A nanobody against a KTSC domain, mutation by mutation

A tyrosine on a helix stood out at this site, offering both a ring to lean against and a hydroxyl for hydrogen bonds. It belonged to our target, a KTSC domain-containing protein from Bacteroidota. Every structure here was computed, and every effect on binding was judged from a predicted interface, not measured.

The target sequence: MPSSVVSSYSYDGDTETLRITYVSGMVYDYKKVPLEVYQAMKATTSKGTFLNKYIKGNFEFERVEGSVRHALRPPGGPVRSG

The starting nanobody: QVQLQESGGGLVQPGGSLRLSCAASGFTSDILMESWVRQAPGEGREWVSSIIWSDGDTYYADSVKGRFTIARDNVKNTLYLLMDSLKSDDTAVYYCARLYRKSPSYSWGQGTQVTVSS

Numbering runs sequentially along each chain, not by an antibody scheme. That tyrosine, the target's Tyr54, met Ile52, Asp55, Asp57 and Tyr59 of the binder's CDR2 loop. The target's Glu36 lay among the binder's Met33, Val37, Trp47, Tyr106 and Trp108. Each design below mutated the best binder so far, which we'll call the incumbent.

1. With leucine in place of Met33 and methionine in place of Ile52, the modelled interface held about level. In CDR1, Leu33 kept the target's Val37 but lost its Glu36, as did the binder's own Val37. In CDR2, Met52 reached the target's Phe50 as well as Tyr54. Neither mutation was kept.

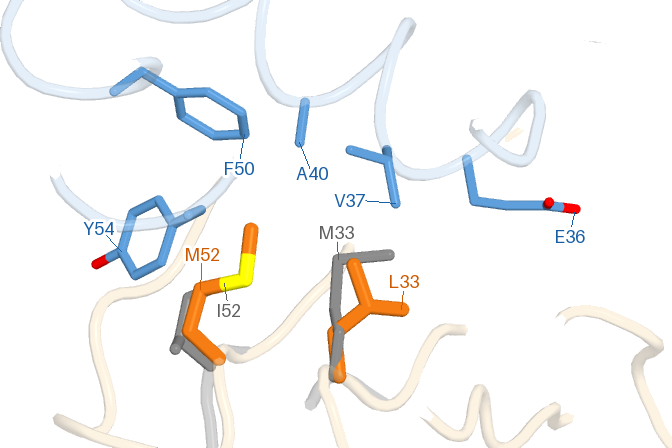
Leucine in place of Met33 and methionine in place of Ile52, with old side chains gray, new ones orange, and the target's Glu36, Val37, Phe50 and Tyr54 blue. Here and below, any dashes link polar atoms that lie close in one sampled model; the text counts only contacts that most of the models share.

2. Leucine in place of Met33, on its own, made the modelled interface deteriorate. Again the shorter, branched side chain touched the target's Val37 and missed Glu36. Methionine's reach seemed useful here, and Met52 had probably offset its loss in the previous design.

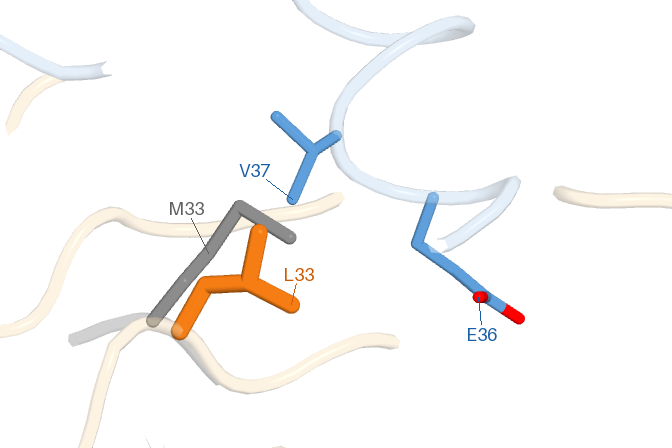
Leucine in place of Met33, beside the target's Glu36 and Val37.

3. Next came tryptophan in place of Asp55, in CDR2, and the modelled interface deteriorated. The aspartate had formed a salt bridge with the target's Lys53 and a hydrogen bond to Tyr54. A bulky, neutral indole presumably could not stand in for that carboxylate, though the prediction left its placement uncertain.

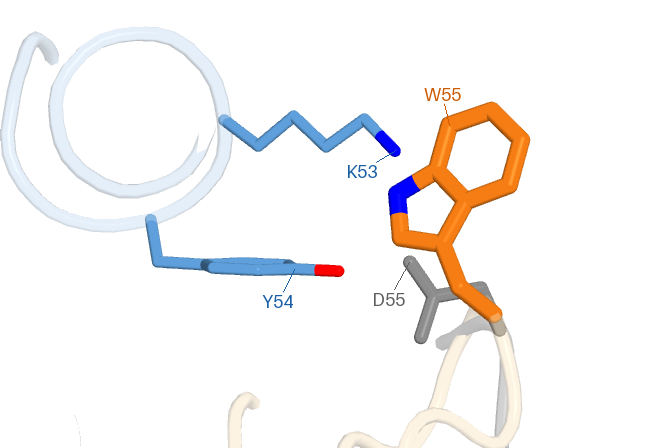
Tryptophan in place of Asp55, with the target's Lys53 and Tyr54.

4. Arginine in place of Met33 came with tryptophan in place of Pro104, and the modelled interface deteriorated sharply. Met33 had rested against the target's Glu36 and Val37, and Pro104, in CDR3, against its Phe59. No reliable arrangement emerged for the larger replacements, and either could have been responsible.

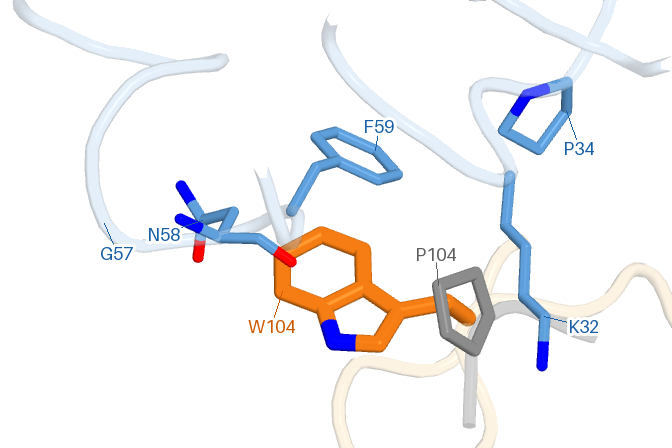
Tryptophan in place of Pro104, laid onto the earlier design's pose near the target's Lys32, Pro34, Asn58 and Phe59.

5. Lysine in place of Arg101, in CDR3, left the modelled interface essentially unchanged. Arginine had made a hydrogen bond to the target's Asn58, whereas lysine only grazed it, so that bond apparently counted for little. The starting design remained the incumbent.

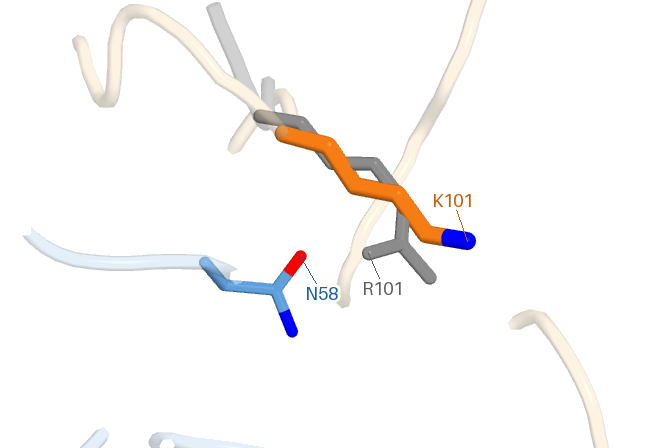
Lysine in place of Arg101, next to the target's Asn58.

6. With arginine in place of Ile52, the modelled interface deteriorated badly. Isoleucine had lain against the target's Tyr54, and the arginine could not be placed with confidence. Since methionine had seemed acceptable here, the likely trouble was a large charged group where the ring favored a nonpolar neighbor.

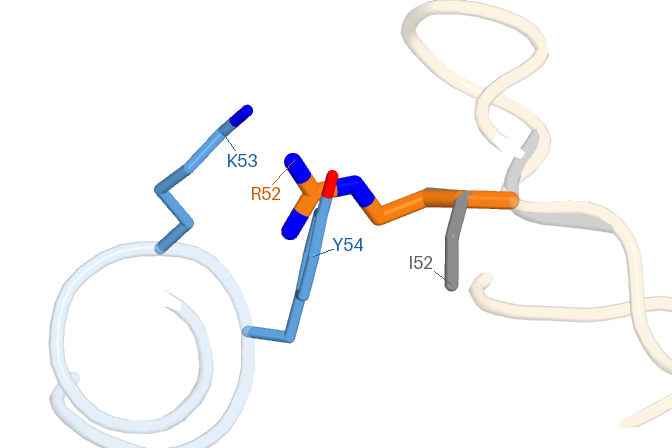
Arginine in place of Ile52, overlaid on the earlier design's pose with the target's Lys53 and Tyr54.

7. Aspartate in place of Ser50, in CDR2, caused a large deterioration in the modelled interface. The small serine had just skimmed the target's Glu36. The variant gave no dependable geometry, but repulsion between neighboring carboxylates was a plausible cause.

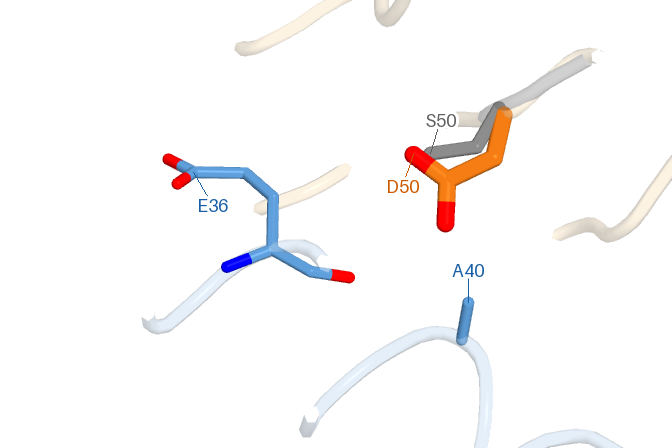
Aspartate in place of Ser50, set onto the earlier design's pose by the target's Glu36 and Ala40.

8. With glutamine in place of Leu99, in CDR3, the modelled interface improved. Leucine had touched only the target's Pro34; glutamine extended to Glu36 and Val37 too, perhaps because a longer, polar-tipped chain suited this partly charged patch. Elsewhere, the binder's Met33 gained the target's Ala40 and Pro104 gained its Lys32, while the binder's Tyr59 and Tyr106 stopped leaning on Tyr54 and Glu36, respectively. This became the incumbent.

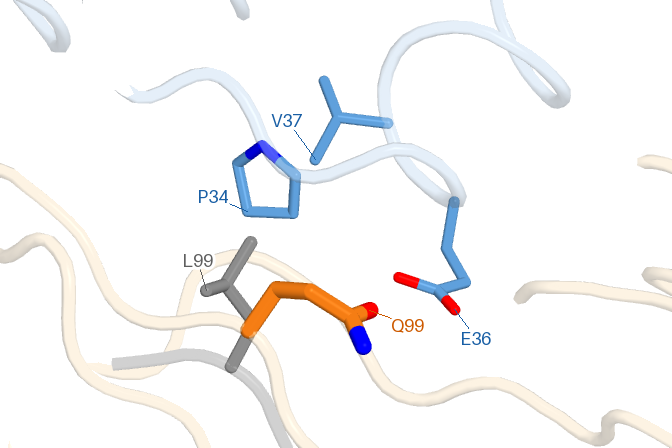
Glutamine in place of Leu99, with the target's Pro34, Glu36 and Val37.

9. Histidine in place of Met33 followed, and the modelled interface deteriorated severely. Methionine had by now spanned the target's Glu36, Val37 and Ala40. A rigid, polar ring probably could not follow that helix surface as a flexible chain could, although its position was unresolved.

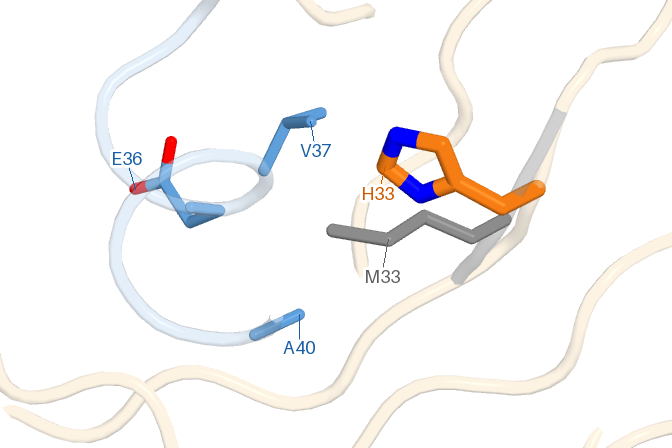
Histidine in place of Met33, beside the target's Glu36, Val37 and Ala40.

10. Under lysine in place of Met33 and isoleucine in place of Tyr59, the modelled interface deteriorated greatly. The binder's Tyr59 had covered the target's Ala40, Thr44 and Phe50, adjoining the patch under Met33. Neither newcomer had a trustworthy position, and their effects could not be separated. Any attraction between lysine and the target's Glu36 was evidently not enough.

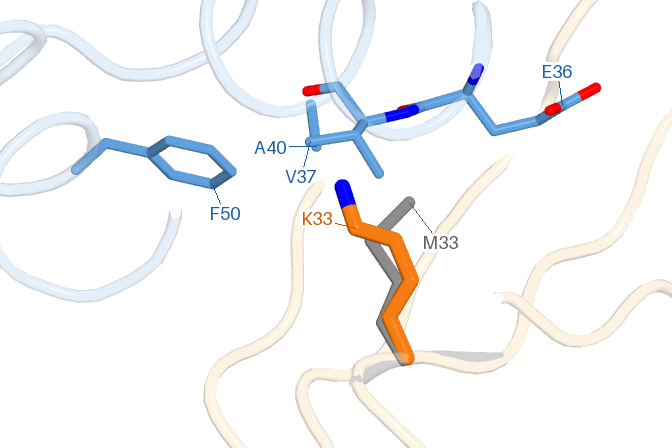
Lysine in place of Met33, laid onto the earlier design's pose with the target's Glu36, Val37, Ala40 and Phe50.

11. Glycine in place of Pro104 improved the modelled interface. Proline had pressed against the target's Lys32, while glycine merely brushed its Glu16, Lys32 and Pro34. The gains came elsewhere: the binder's Leu32 met the target's Val37, and Arg101 settled against its Asn58. Removing proline's backbone constraint may have let CDR3 sit better. The mutation was carried forward.

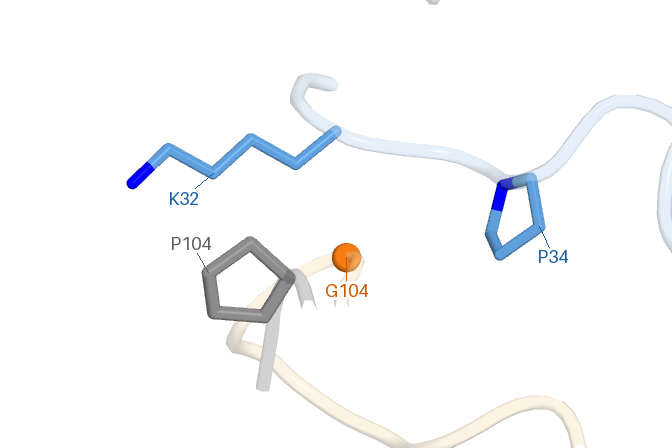
Glycine in place of Pro104, near the target's Lys32 and Pro34.

12. Lysine in place of Arg101, on this new incumbent, made no real difference to the modelled interface. Both long, positive side chains lay against the target's Asn58, apparently doing the same job. Arginine stayed.

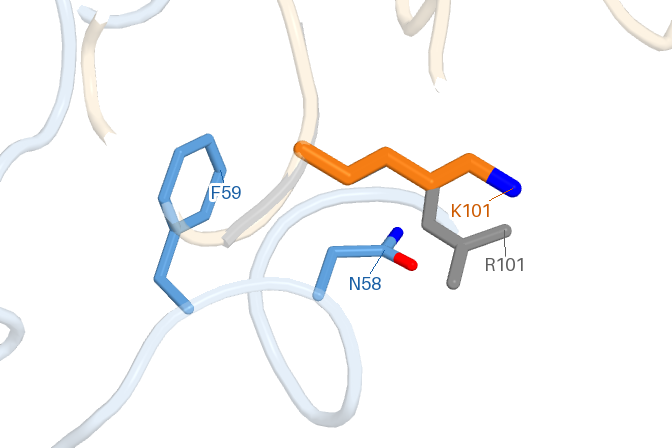
Lysine in place of Arg101, with the target's Asn58 and Phe59.

13. Methionine in place of Gly104 was paired with serine in place of Tyr106, and the modelled interface improved. In CDR3, Met104 made no lasting contact, nor by then had Tyr106, and Ser106 only grazed the target's Pro34. The binder's Ser103 did gain the target's Lys32, but the contacts explained little, and neither mutation could take the credit alone. Both entered the incumbent.

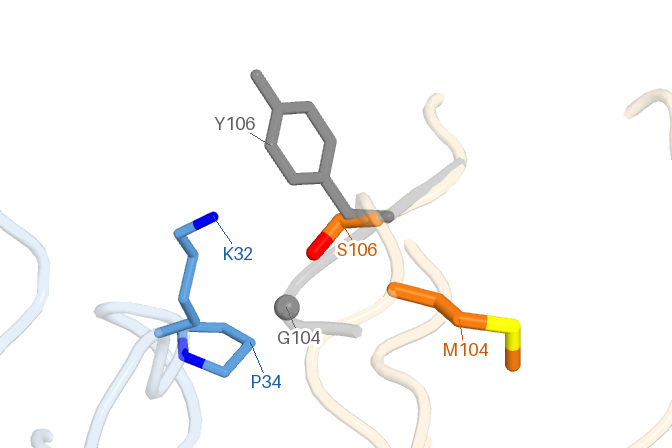
Methionine in place of Gly104 and serine in place of Tyr106, with the target's Lys32 and Pro34.

14. With proline in place of Met104, the modelled interface deteriorated. Neither residue consistently touched the target, so contacts offered no explanation. Taken with the earlier gain from glycine, the result suggested that proline held this loop in a less suitable shape.

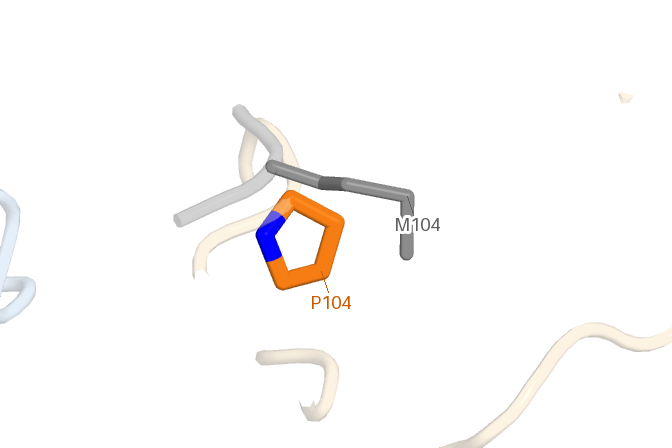
Proline in place of Met104, with no target residue near enough to draw.

15. Tyrosine in place of Leu32, in CDR1, made the modelled interface deteriorate steeply. Leucine had sat against the target's Tyr54 and Phe59. Tyrosine kept both, added the target's Val37 and Asn58, and hydrogen-bonded to the Tyr54 backbone, while the binder's Met104 reached Phe59. Yet Met33 lost the target's Ala40, and Gln99 lost its Glu36 and Val37. The bigger ring may have won its contacts by levering neighbors off the helix.

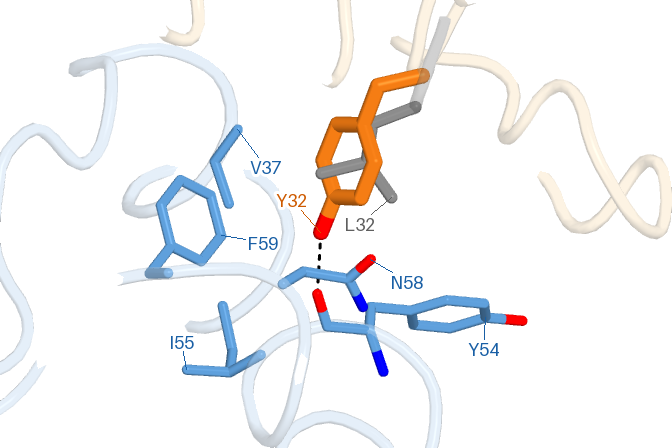
Tyrosine in place of Leu32, among the target's Val37, Tyr54, Asn58 and Phe59.

16. Asparagine in place of Leu32 came with glutamate in place of Ile52, and the modelled interface deteriorated heavily. Both original side chains had given the target's Tyr54 nonpolar company, with Leu32 also meeting its Phe59. Polar replacements probably suited those rings poorly, but the model settled on no clear arrangement, and the blame could not be divided.

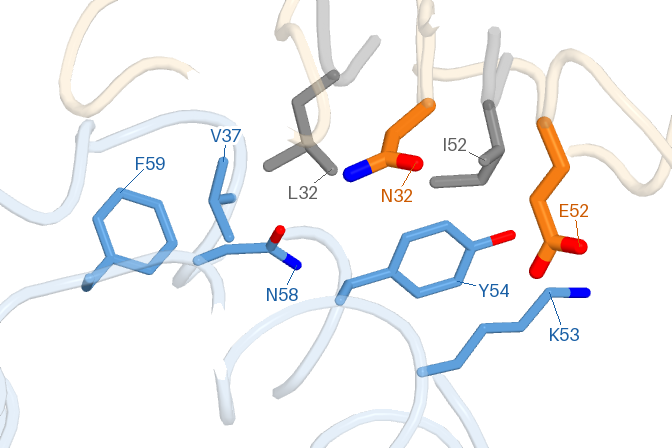
Asparagine in place of Leu32 and glutamate in place of Ile52, with the target's Val37, Lys53, Tyr54 and Phe59.

17. With threonine in place of Ser103, in CDR3, the modelled interface stayed much the same. Either residue rested against the target's Lys32, and the extra methyl group found no new partner. Serine was retained.

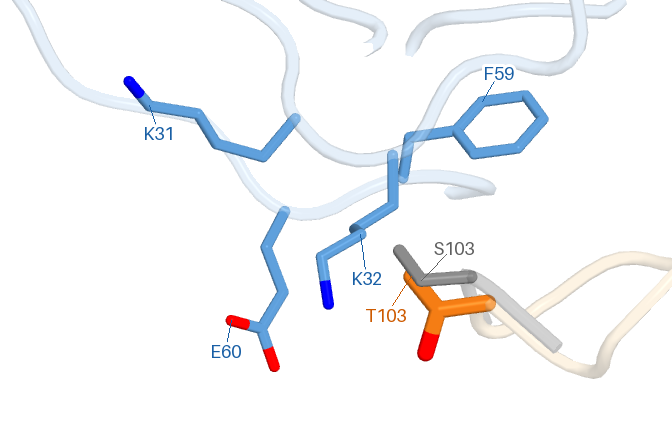
Threonine in place of Ser103, near the target's Lys31, Lys32, Phe59 and Glu60.

18. Lysine in place of Arg101 was tried in the reworked CDR3, and the modelled interface held steady. Contact with the target's Asn58 survived the exchange, so it seemed not to depend on arginine's guanidinium group. The incumbent stood.

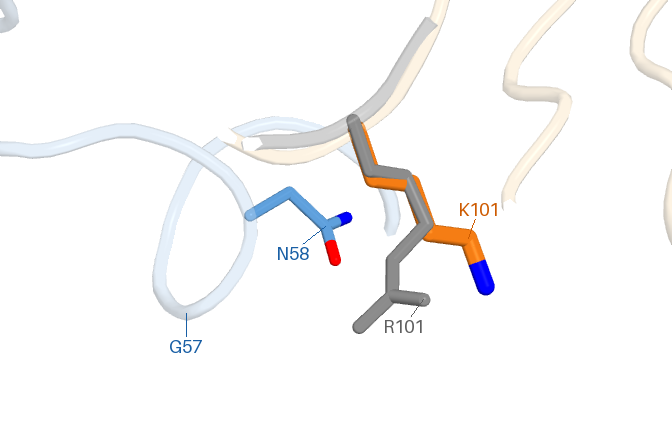
Lysine in place of Arg101, beside the target's Gly57 and Asn58.

19. Leucine in place of Gln99, together with glycine in place of Lys102, made the modelled interface deteriorate sharply. Leu99 kept only the target's Pro34, and Gly102, in CDR3, lost a backbone-to-backbone hydrogen bond with its Asn58. Glycine can form such a bond, so the loop may have loosened or shifted. The binder's Ser106 gained a hydrogen bond to the target's Glu36, but the binder's Val37 lost that glutamate, Met33 lost the target's Ala40, and Asp57 lost its salt bridge to the target's Lys53. Leucine had already fared worse than glutamine here; glycine's share remained unknown.

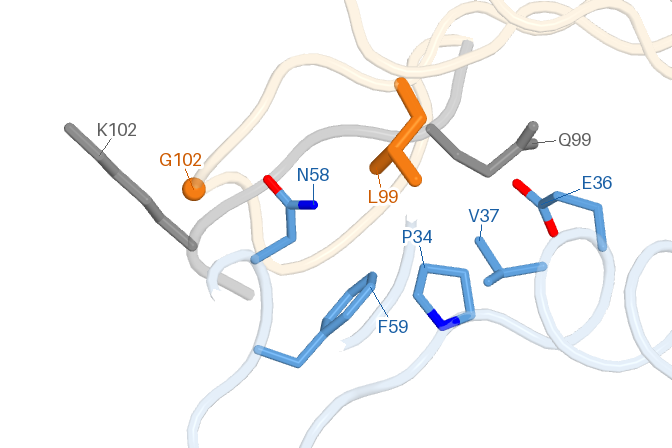
Leucine in place of Gln99 and glycine in place of Lys102, with the target's Pro34, Glu36, Val37 and Asn58.

The best overall was design 13, whose modelled interface was confidently predicted and greatly improved over the start. It carried glutamine in place of Leu99, methionine in place of Pro104 and serine in place of Tyr106, all in CDR3.

Its sequence: QVQLQESGGGLVQPGGSLRLSCAASGFTSDILMESWVRQAPGEGREWVSSIIWSDGDTYYADSVKGRFTIARDNVKNTLYLLMDSLKSDDTAVYYCARQYRKSMSSSWGQGTQVTVSS

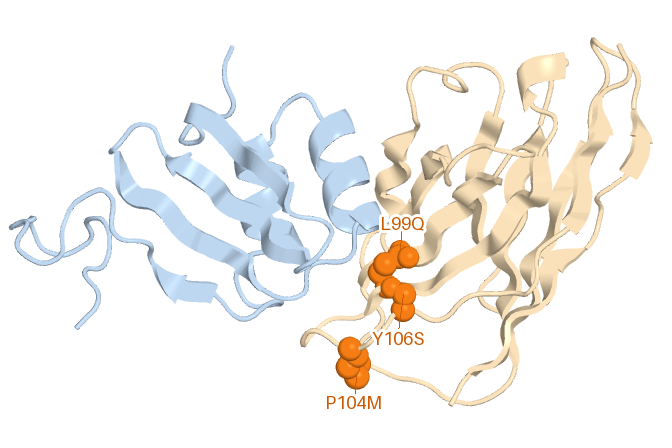
The whole final complex, with the target pale blue, the binder pale orange, and side chains that differ from the start as orange spheres.

So what did this target want? Around its Tyr54, the predictions favored moderately sized nonpolar side chains at binder positions 32 and 52, with Asp55 and Asp57 hydrogen-bonding to the tyrosine and pairing with the target's Lys53. Along the helix bearing the target's Glu36, they favored the reach of the binder's Met33 and Gln99. The binder's Tyr59 and framework Val37, Trp47 and Trp108 supplied further nonpolar surface, though none was tested alone. In CDR3, the best model kept the Lys102 backbone bonded to the target's Asn58, while position 101 accepted arginine or lysine and position 103 serine or threonine.

The predictions disfavored, in the binder, proline at 104, aspartate at 50, arginine at 52, tyrosine at 32, tryptophan at 55, and leucine or histidine at 33. They leaned toward a binder that held the Tyr54 patch and the Glu36 helix together, with no side chain adding contacts on one at the other's expense.